The target was the sulfurtransferase complex subunit TusB, from Bacteria candidate phyla.

Target sequence: MAGVLHLLKGDRPSVAMATIARQVQAGDEVTVALLHGAPAPSLPASVRVHRVPDDVSYDQLLELIFHADQVITW

Starting antibody Fv, numbered sequentially along each chain: VH: EVQLVQSGAEVKKPGSSVKVSCKASGGTSRYATINWVRQAPGQGLEWMGGISHNNGMINYAQKFQGRVTITADESTSTAYMELSSLRSEDTAVYFCARWWLTYGKLIEIWGQGTMVTVSS VL: QSVLTQPPSASGTPGLRVTISCSGSSSDNEDTLINWYQHLPGTAPKLLIHSNNRRPSGVPDRFSGSKSGTSASLAISGLQSEDEADYYCAAIYILTLTTVFGGGTKLTVL

Structure prediction before any mutation:
Amino acid sequence: MAGVLHLLKGDRPSVAMATIARQVQAGDEVTVALLHGAPAPSLPASVRVHRVPDDVSYDQLLELIFHADQVITW
Amino acid sequence: EVQLVQSGAEVKKPGSSVKVSCKASGGTSRYATINWVRQAPGQGLEWMGGISHNNGMINYAQKFQGRVTITADESTSTAYMELSSLRSEDTAVYFCARWWLTYGKLIEIWGQGTMVTVSS
Amino acid sequence: QSVLTQPPSASGTPGLRVTISCSGSSSDNEDTLINWYQHLPGTAPKLLIHSNNRRPSGVPDRFSGSKSGTSASLAISGLQSEDEADYYCAAIYILTLTTVFGGGTKLTVL
Repeated sequence: MAGVLHLLKGDRPSVAMATIARQVQAGDEVTVALLHGAPAPSLPASVRVHRVPDDVSYDQLLELIFHADQVITW
Repeated sequence: EVQLVQSGAEVKKPGSSVKVSCKASGGTSRYATINWVRQAPGQGLEWMGGISHNNGMINYAQKFQGRVTITADESTSTAYMELSSLRSEDTAVYFCARWWLTYGKLIEIWGQGTMVTVSS
Repeated sequence: QSVLTQPPSASGTPGLRVTISCSGSSSDNEDTLINWYQHLPGTAPKLLIHSNNRRPSGVPDRFSGSKSGTSASLAISGLQSEDEADYYCAAIYILTLTTVFGGGTKLTVL
């Protein structure tokens, strides 16, 4: 399934949240990976959220990146 | 069986450019991540840049930024690396490599290498 | 600037175990996976270990890898004369899919 992966380091949470909200409204499949202890922003319920490496290991993150149609880093 | 076949050896003058091709034949490697790596005589392996076909990520090593261009032609299953403003220290064997993931297994294949000689 | 440091040479005795180290900075280590390559003169490099400790099909189980903190290690047990080669670690930066090679280690089997 085609989808968008957001990599969040905690630097620009408001811009990331706005972009994610637009993509969800447009019908995109959105996944968020939280890096370097970044706090989880407020996100629509349909967004899958993972903490790296706590929930998803770095080699599993590589799988997510490889299979994503678009990767956006914040 | 997937193989990568690179273009033949080249002799170039300083200041010129070289474009090395890397064609995938057989198998299912069309959606691989492509890396270009070189080795100068007596030196170690040096990553030059790569492209991930699946998500359009293109990155170059800082050392080569501005001189290297990596492209791919999906219709011919061929990747290219072009290095401009050649110098004698660019004399090296240039390798392409492709990798992909299937069910958590990483598969990586390498081309045979292309010798590029830069001489005055 | 990322640097991976390997000893320039190593030696081992046939039948015994040798390890080759690879170290980088702490800031580079969190977002990286380590690959190991065997390189014989006149050939393309061969992937021995990917994703820190995983072996591709066809690589003997006497090759193993590990990563702890800023350090990674390749171990070769049951050392054989054909293991004499250059060995490179490589850091794969996951967020950019970029690669940095270590300087390489020439392994001599005595």

Nothing was measured in a lab: every structure and outcome here was computed.

## Heavy-chain Asn55

With arginine in place of heavy-chain Asn55, the variant appeared to match the starting design in predicted binding. This CDR-H2 asparagine had hydrogen-bonded to the target's Ile65 backbone and rested against Val71, while arginine held no lasting contact. New contacts from heavy-chain His53 and Met57 may have compensated. The start remained the working design.

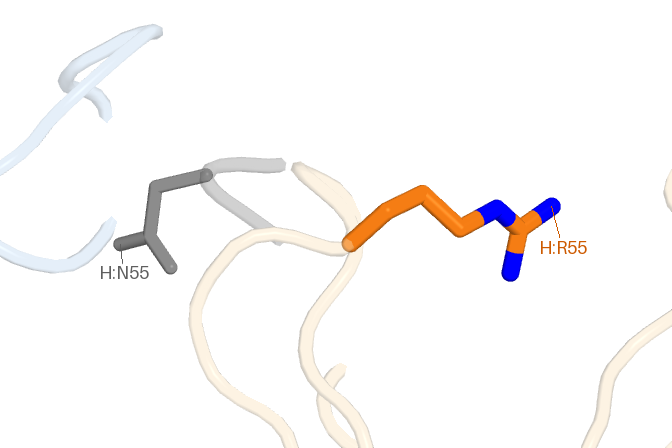
Arginine (orange) in place of heavy-chain Asn55 (gray), with the old binder overlaid on the new pose and no target residue (blue elsewhere) near enough to draw. Dashes in these pictures mark polar contacts in a single prediction; only those that persist from model to model count as bonds in the text.

## Heavy-chain Ile107

Next came lysine in place of heavy-chain Ile107, and predicted binding held. Neither residue at this CDR-H3 position stayed in touch with the target, which probably explained the tolerance. Isoleucine was retained.

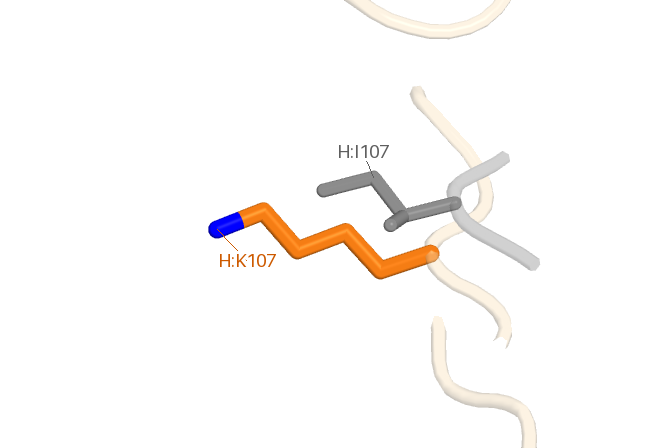
Lysine in place of heavy-chain Ile107, with no target residue near enough to draw.

## Light-chain Asp31

Valine in place of light-chain Asp31 cost a great deal of predicted affinity and was dropped. The CDR-L1 aspartate had hydrogen-bonded to target His36 and Tyr58. Valine's branched, nonpolar side chain may have fitted badly beside them, but the variant had no reliable pose to check.

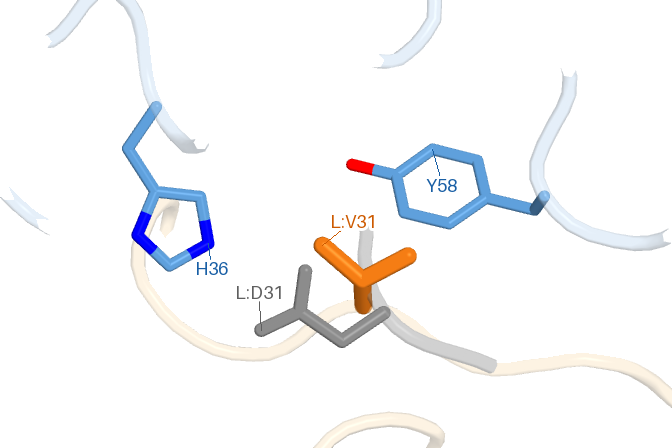
Valine in place of light-chain Asp31, overlaid on the earlier pose beside target His36 and Tyr58.

## Light-chain Ile94

In silico, valine in place of light-chain Ile94 raised affinity, giving a new working design. Both CDR-L3 side chains nestled against Tyr58, Leu61 and Leu62 on the target's helix. Elsewhere, heavy-chain Asn55 and Met57 reached target Gln70 and Val71, while light-chain Asp31 lost its bond to target His36. The smaller residue may have let the antibody seat better.

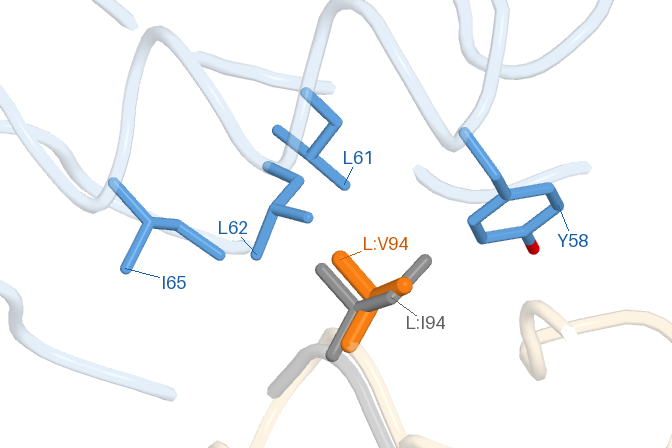
Valine in place of light-chain Ile94, with target Tyr58, Leu61, Leu62 and Ile65.

## Light-chain Leu95

Predicted affinity after putting phenylalanine in place of light-chain Leu95 was sharply reduced, so leucine stayed. It had lain against Leu35 on a target strand. A rigid ring may have been too bulky there, though no dependable pose emerged to show it.

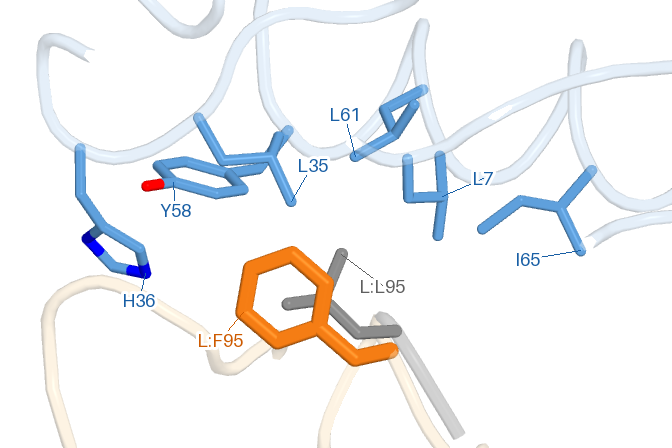
Phenylalanine in place of light-chain Leu95, with target residues including Leu7, Leu35 and Tyr58.

## Heavy-chain Gly104

With leucine in place of heavy-chain Gly104, the variant was predicted to outbind the working design and succeeded it. Glycine had offered only a backbone hydrogen bond to target Glu63. Leucine kept that bond and added packing against Asp59 and Gln60, apparently filling unused space between CDR-H3 and the helix.

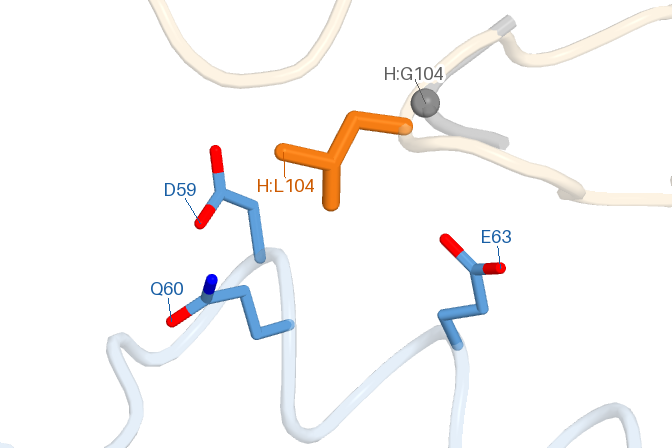
Leucine in place of heavy-chain Gly104, with target Asp59, Gln60 and Glu63.

## Heavy-chain Leu101

The next replacement was lysine in place of heavy-chain Leu101, and predicted binding worsened greatly. Leucine had sat against target Leu62, Glu63 and Phe66, its backbone bonded to His67. Lysine kept all of this and added a salt bridge to Asp59, so the contacts alone did not explain the drop. Partly burying a charge beside hydrophobic residues may have been costly. Leucine stayed.

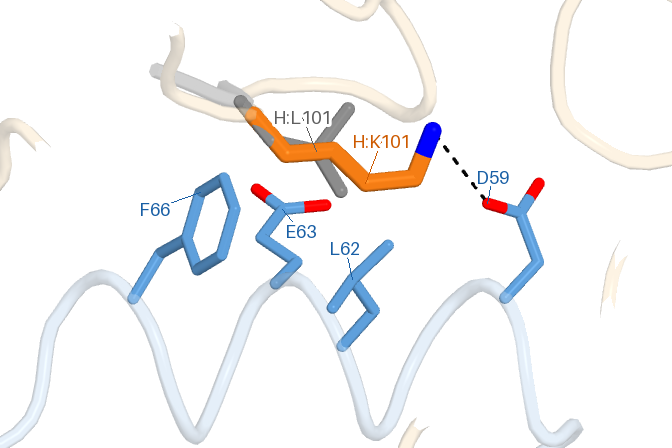
Lysine in place of heavy-chain Leu101, with target Asp59, Leu62, Glu63 and Phe66.

## Heavy-chain Leu101 and Leu104, light-chain Leu33

With tyrosine in place of heavy-chain Leu101, valine in place of heavy-chain Leu104 and isoleucine in place of light-chain Leu33, much predicted affinity was lost. Tyrosine still lay along the target's helix but gave up the backbone bond to His67. Valine lost the contacts with Asp59 and Gln60 and only grazed Glu63, and isoleucine no longer reached Leu62. Any of these could have contributed, and none was kept.

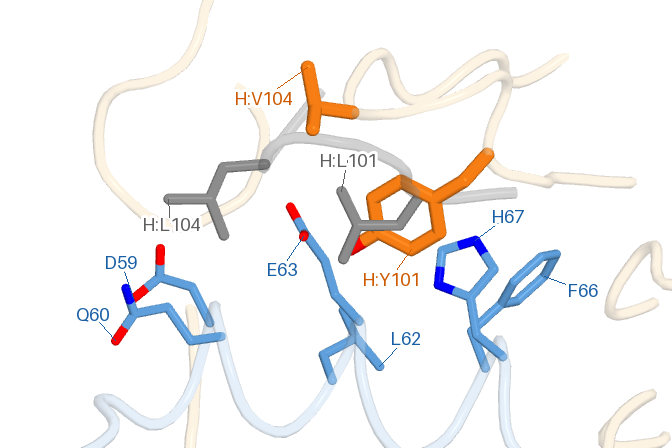
Tyrosine and valine in place of heavy-chain Leu101 and Leu104, along the target from Asp59 to His67.

## Heavy-chain Trp99 and Leu106, light-chain Ile92

Threonine in place of heavy-chain Trp99, methionine in place of heavy-chain Leu106 and leucine in place of light-chain Ile92 together raised computed affinity, and all were carried forward. Threonine still met target Phe66 despite its smaller size. The other two positions had made no stable contact, but now leucine pressed against target Leu62 and methionine brushed it. Better enclosure of Leu62 was a plausible cause, though no single replacement could be credited.

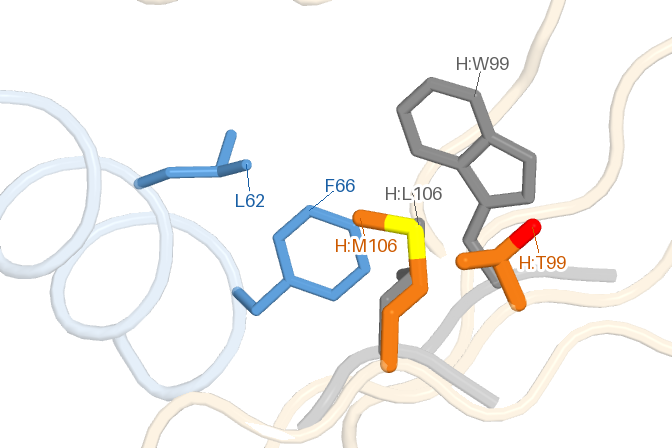
Threonine and methionine in place of heavy-chain Trp99 and Leu106, with target Leu62 and Phe66.

## Heavy-chain Asn54

Modelled affinity with isoleucine in place of heavy-chain Asn54 was far lower, and the variant was set aside. Asparagine had hydrogen-bonded to the backbone of target Ala68, which isoleucine's side chain could not do. Isoleucine leaned on Val71 instead, while heavy-chain Asn55 and Met57 lost that residue and Asn55 lost its bond to target Ile65. Heavy-chain His53 took over the Ala68 bond, seemingly without making up for the rearrangement.

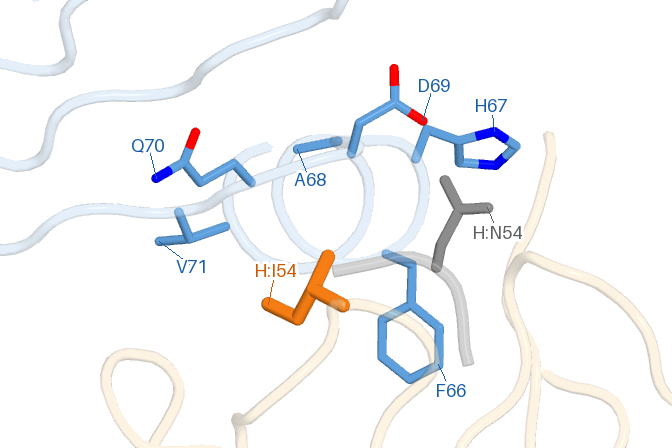
Isoleucine in place of heavy-chain Asn54, with target Phe66 through Val71.

## Heavy-chain Asn55 revisited

With aspartate in place of heavy-chain Asn55, the variant was predicted to underperform the working design, which stood. Contacts with target Ile65, Gln70 and Val71 gave way to a faint touch on Asp69, although heavy-chain Asn54 picked up Ile65 and Val71. Arginine had shed this position's contacts at no apparent cost earlier, so repulsion between the two aspartates seemed the likelier problem.

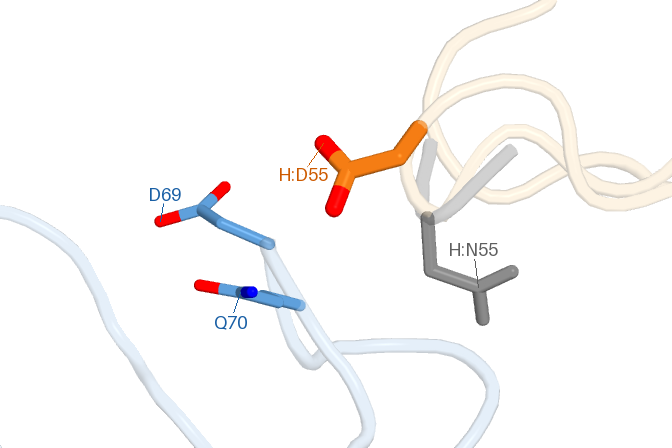
Aspartate in place of heavy-chain Asn55, with the old binder overlaid on the new pose near target Asp69 and Gln70.

## Light-chain Glu30

For tryptophan in place of light-chain Glu30, the prediction was much weaker binding. Glutamate had rested on target His36, whereas tryptophan lay against Tyr58. Over in CDR-H2, heavy-chain Asn55 and Met57 lost their hold on target Val71, and Asn55 its bond to Ile65, suggesting that the large ring disturbed the wider fit. Glutamate stayed.

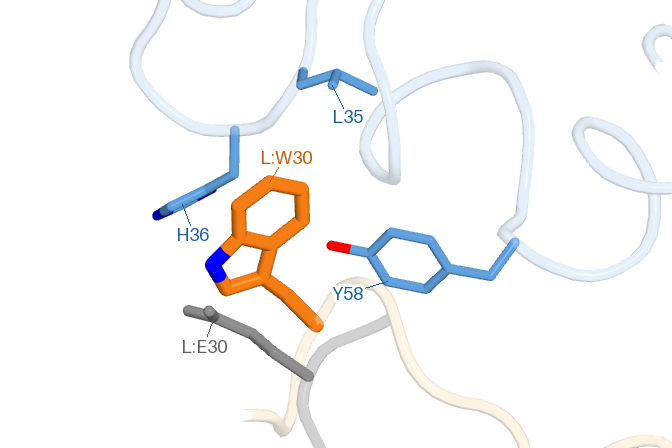
Tryptophan in place of light-chain Glu30, with target Leu35, His36 and Tyr58.

## Heavy-chain Thr102, light-chain Asp28 and Asp31

With arginine in place of heavy-chain Thr102, asparagine in place of light-chain Asp28 and glycine in place of light-chain Asp31, predicted affinity was neither gained nor lost. Arginine traded a hydrogen bond to target His67 for packing against it, and position 28 remained out of contact. Glycine scarcely reached target Tyr58, where aspartate had packed. Aspartate thus looked dispensable in this setting, hinting that valine's shape had been the earlier trouble. The working design was unchanged.

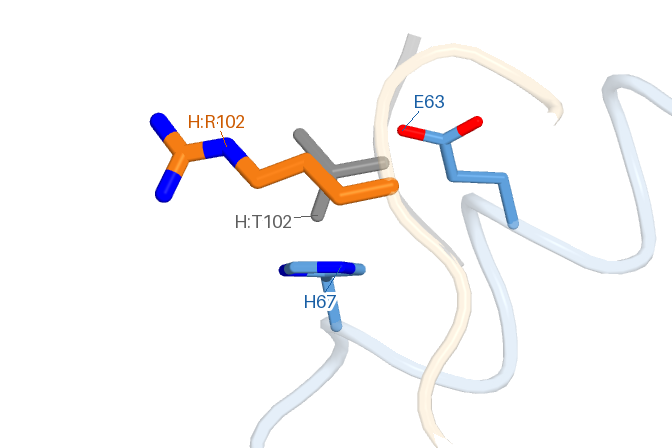
Arginine in place of heavy-chain Thr102, with target Glu63 and His67.

## Heavy-chain Tyr31, Thr33 and Ile34

In silico, threonine in place of heavy-chain Tyr31, arginine in place of Thr33 and aspartate in place of Ile34 left affinity about the same. These CDR-H1 positions kept their roles: 31 against target His67, 33 against Phe66, and 34 without a steady partner. This edge of the interface seemed to accept varied side chains, but none of the three was adopted.

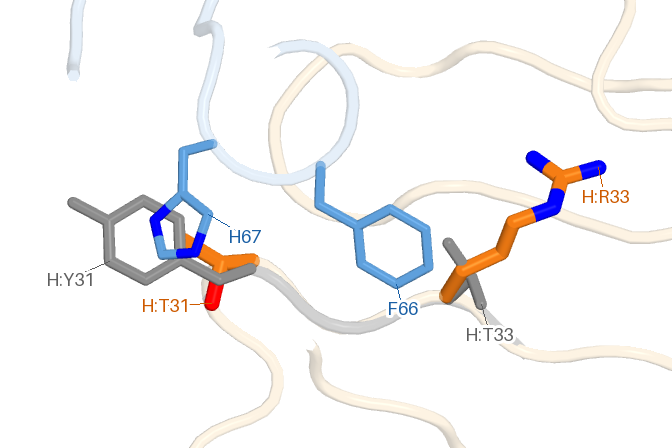
Threonine and arginine in place of heavy-chain Tyr31 and Thr33, with target Phe66 and His67.

## Heavy-chain Tyr103

Predicted affinity with phenylalanine in place of heavy-chain Tyr103 was essentially unchanged. Both residues bonded to target Glu63 through their backbone, so the hydroxyl probably added little. Heavy-chain Asn54 also lost its bond to target Ala68 without evident cost. Tyrosine was kept.

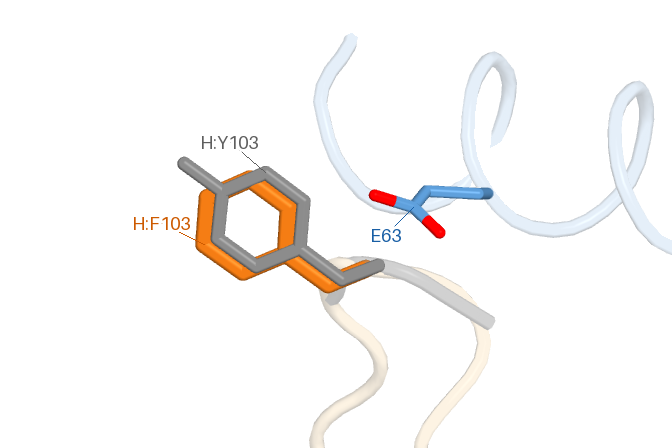
Phenylalanine in place of heavy-chain Tyr103, with target Glu63.

## Heavy-chain Tyr31 and Trp100, light-chain Val94

With glutamine in place of heavy-chain Tyr31, isoleucine in place of heavy-chain Trp100 and tyrosine in place of light-chain Val94, the variant was predicted to bind less well and was discarded. Glutamine touched target Phe66 as well as His67, and position 100 only skimmed Phe66 either way. Tyrosine kept Tyr58 and Leu61 but exchanged Leu62 for Ile65, while light-chain Asp31 and Leu33 lost target Tyr58 and Asp59, respectively. Crowding at 94 would fit valine's earlier advantage, but was not tested alone.

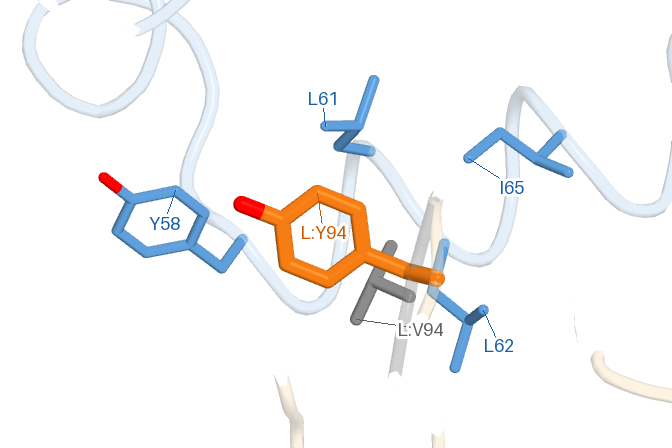
Tyrosine in place of light-chain Val94, with target Tyr58, Leu61, Leu62 and Ile65.

## Light-chain Arg54

With phenylalanine in place of light-chain Arg54, predicted binding fell steeply, so arginine stayed. Its salt bridge from CDR-L2 to target Asp59 disappeared and the pose moved, leaving phenylalanine against target Val15 and heavy-chain Leu104 away from Asp59. The charge pair had probably helped orient the antibody.

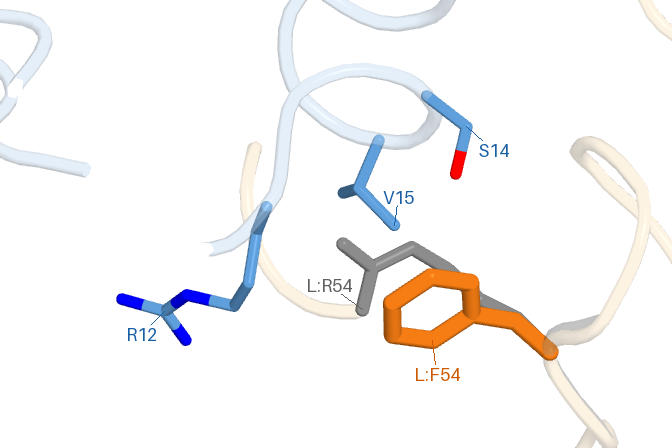
Phenylalanine in place of light-chain Arg54, with the old binder overlaid on the new pose near target Arg12, Ser14 and Val15.

## The resulting design

The best design carried heavy-chain Thr99, Leu104 and Met106 with light-chain Leu92 and Val94. It had a confidently modelled interface and was predicted to bind far better than the start.

Its sequence: VH: EVQLVQSGAEVKKPGSSVKVSCKASGGTSRYATINWVRQAPGQGLEWMGGISHNNGMINYAQKFQGRVTITADESTSTAYMELSSLRSEDTAVYFCARTWLTYLKMIEIWGQGTMVTVSS VL: QSVLTQPPSASGTPGLRVTISCSGSSSDNEDTLINWYQHLPGTAPKLLIHSNNRRPSGVPDRFSGSKSGTSASLAISGLQSEDEADYYCAALYVLTLTTVFGGGTKLTVL

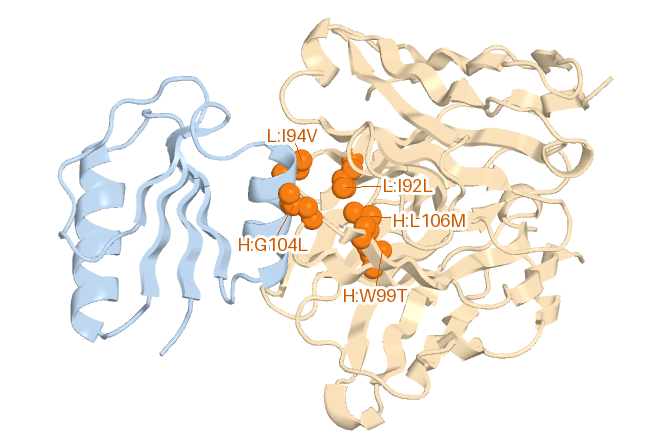
The final complex, with the target pale blue, the binder pale orange and side chains that differ from the start as orange spheres.

## What the target wanted

The predictions favored moderately sized aliphatic side chains along the target's helix from Tyr58 to His67. Light-chain Val94 covered Tyr58, Leu61 and Leu62, heavy-chain Leu101 covered Leu62, Glu63 and Phe66, and heavy-chain Leu104 reached Asp59 and Gln60. Light-chain Leu33 and Leu92 added packing on target Leu62, and light-chain Leu95 met target Leu35.

Around that core, they favored light-chain Arg54 opposite target Asp59, CDR-H3 backbone bonds to target Glu63 and His67, and asparagine at heavy-chain 54 beside the target's Ala68 loop. Heavy-chain 31, 33, 102, 103 and 107 looked more forgiving.

The predictions argued against large rings at light-chain 30 and 95 and possibly 94, valine at light-chain 31, and phenylalanine at light-chain 54. On the heavy chain, they disfavored lysine at 101 despite its extra salt bridge, isoleucine at 54, and a negative charge at 55 near target Asp69.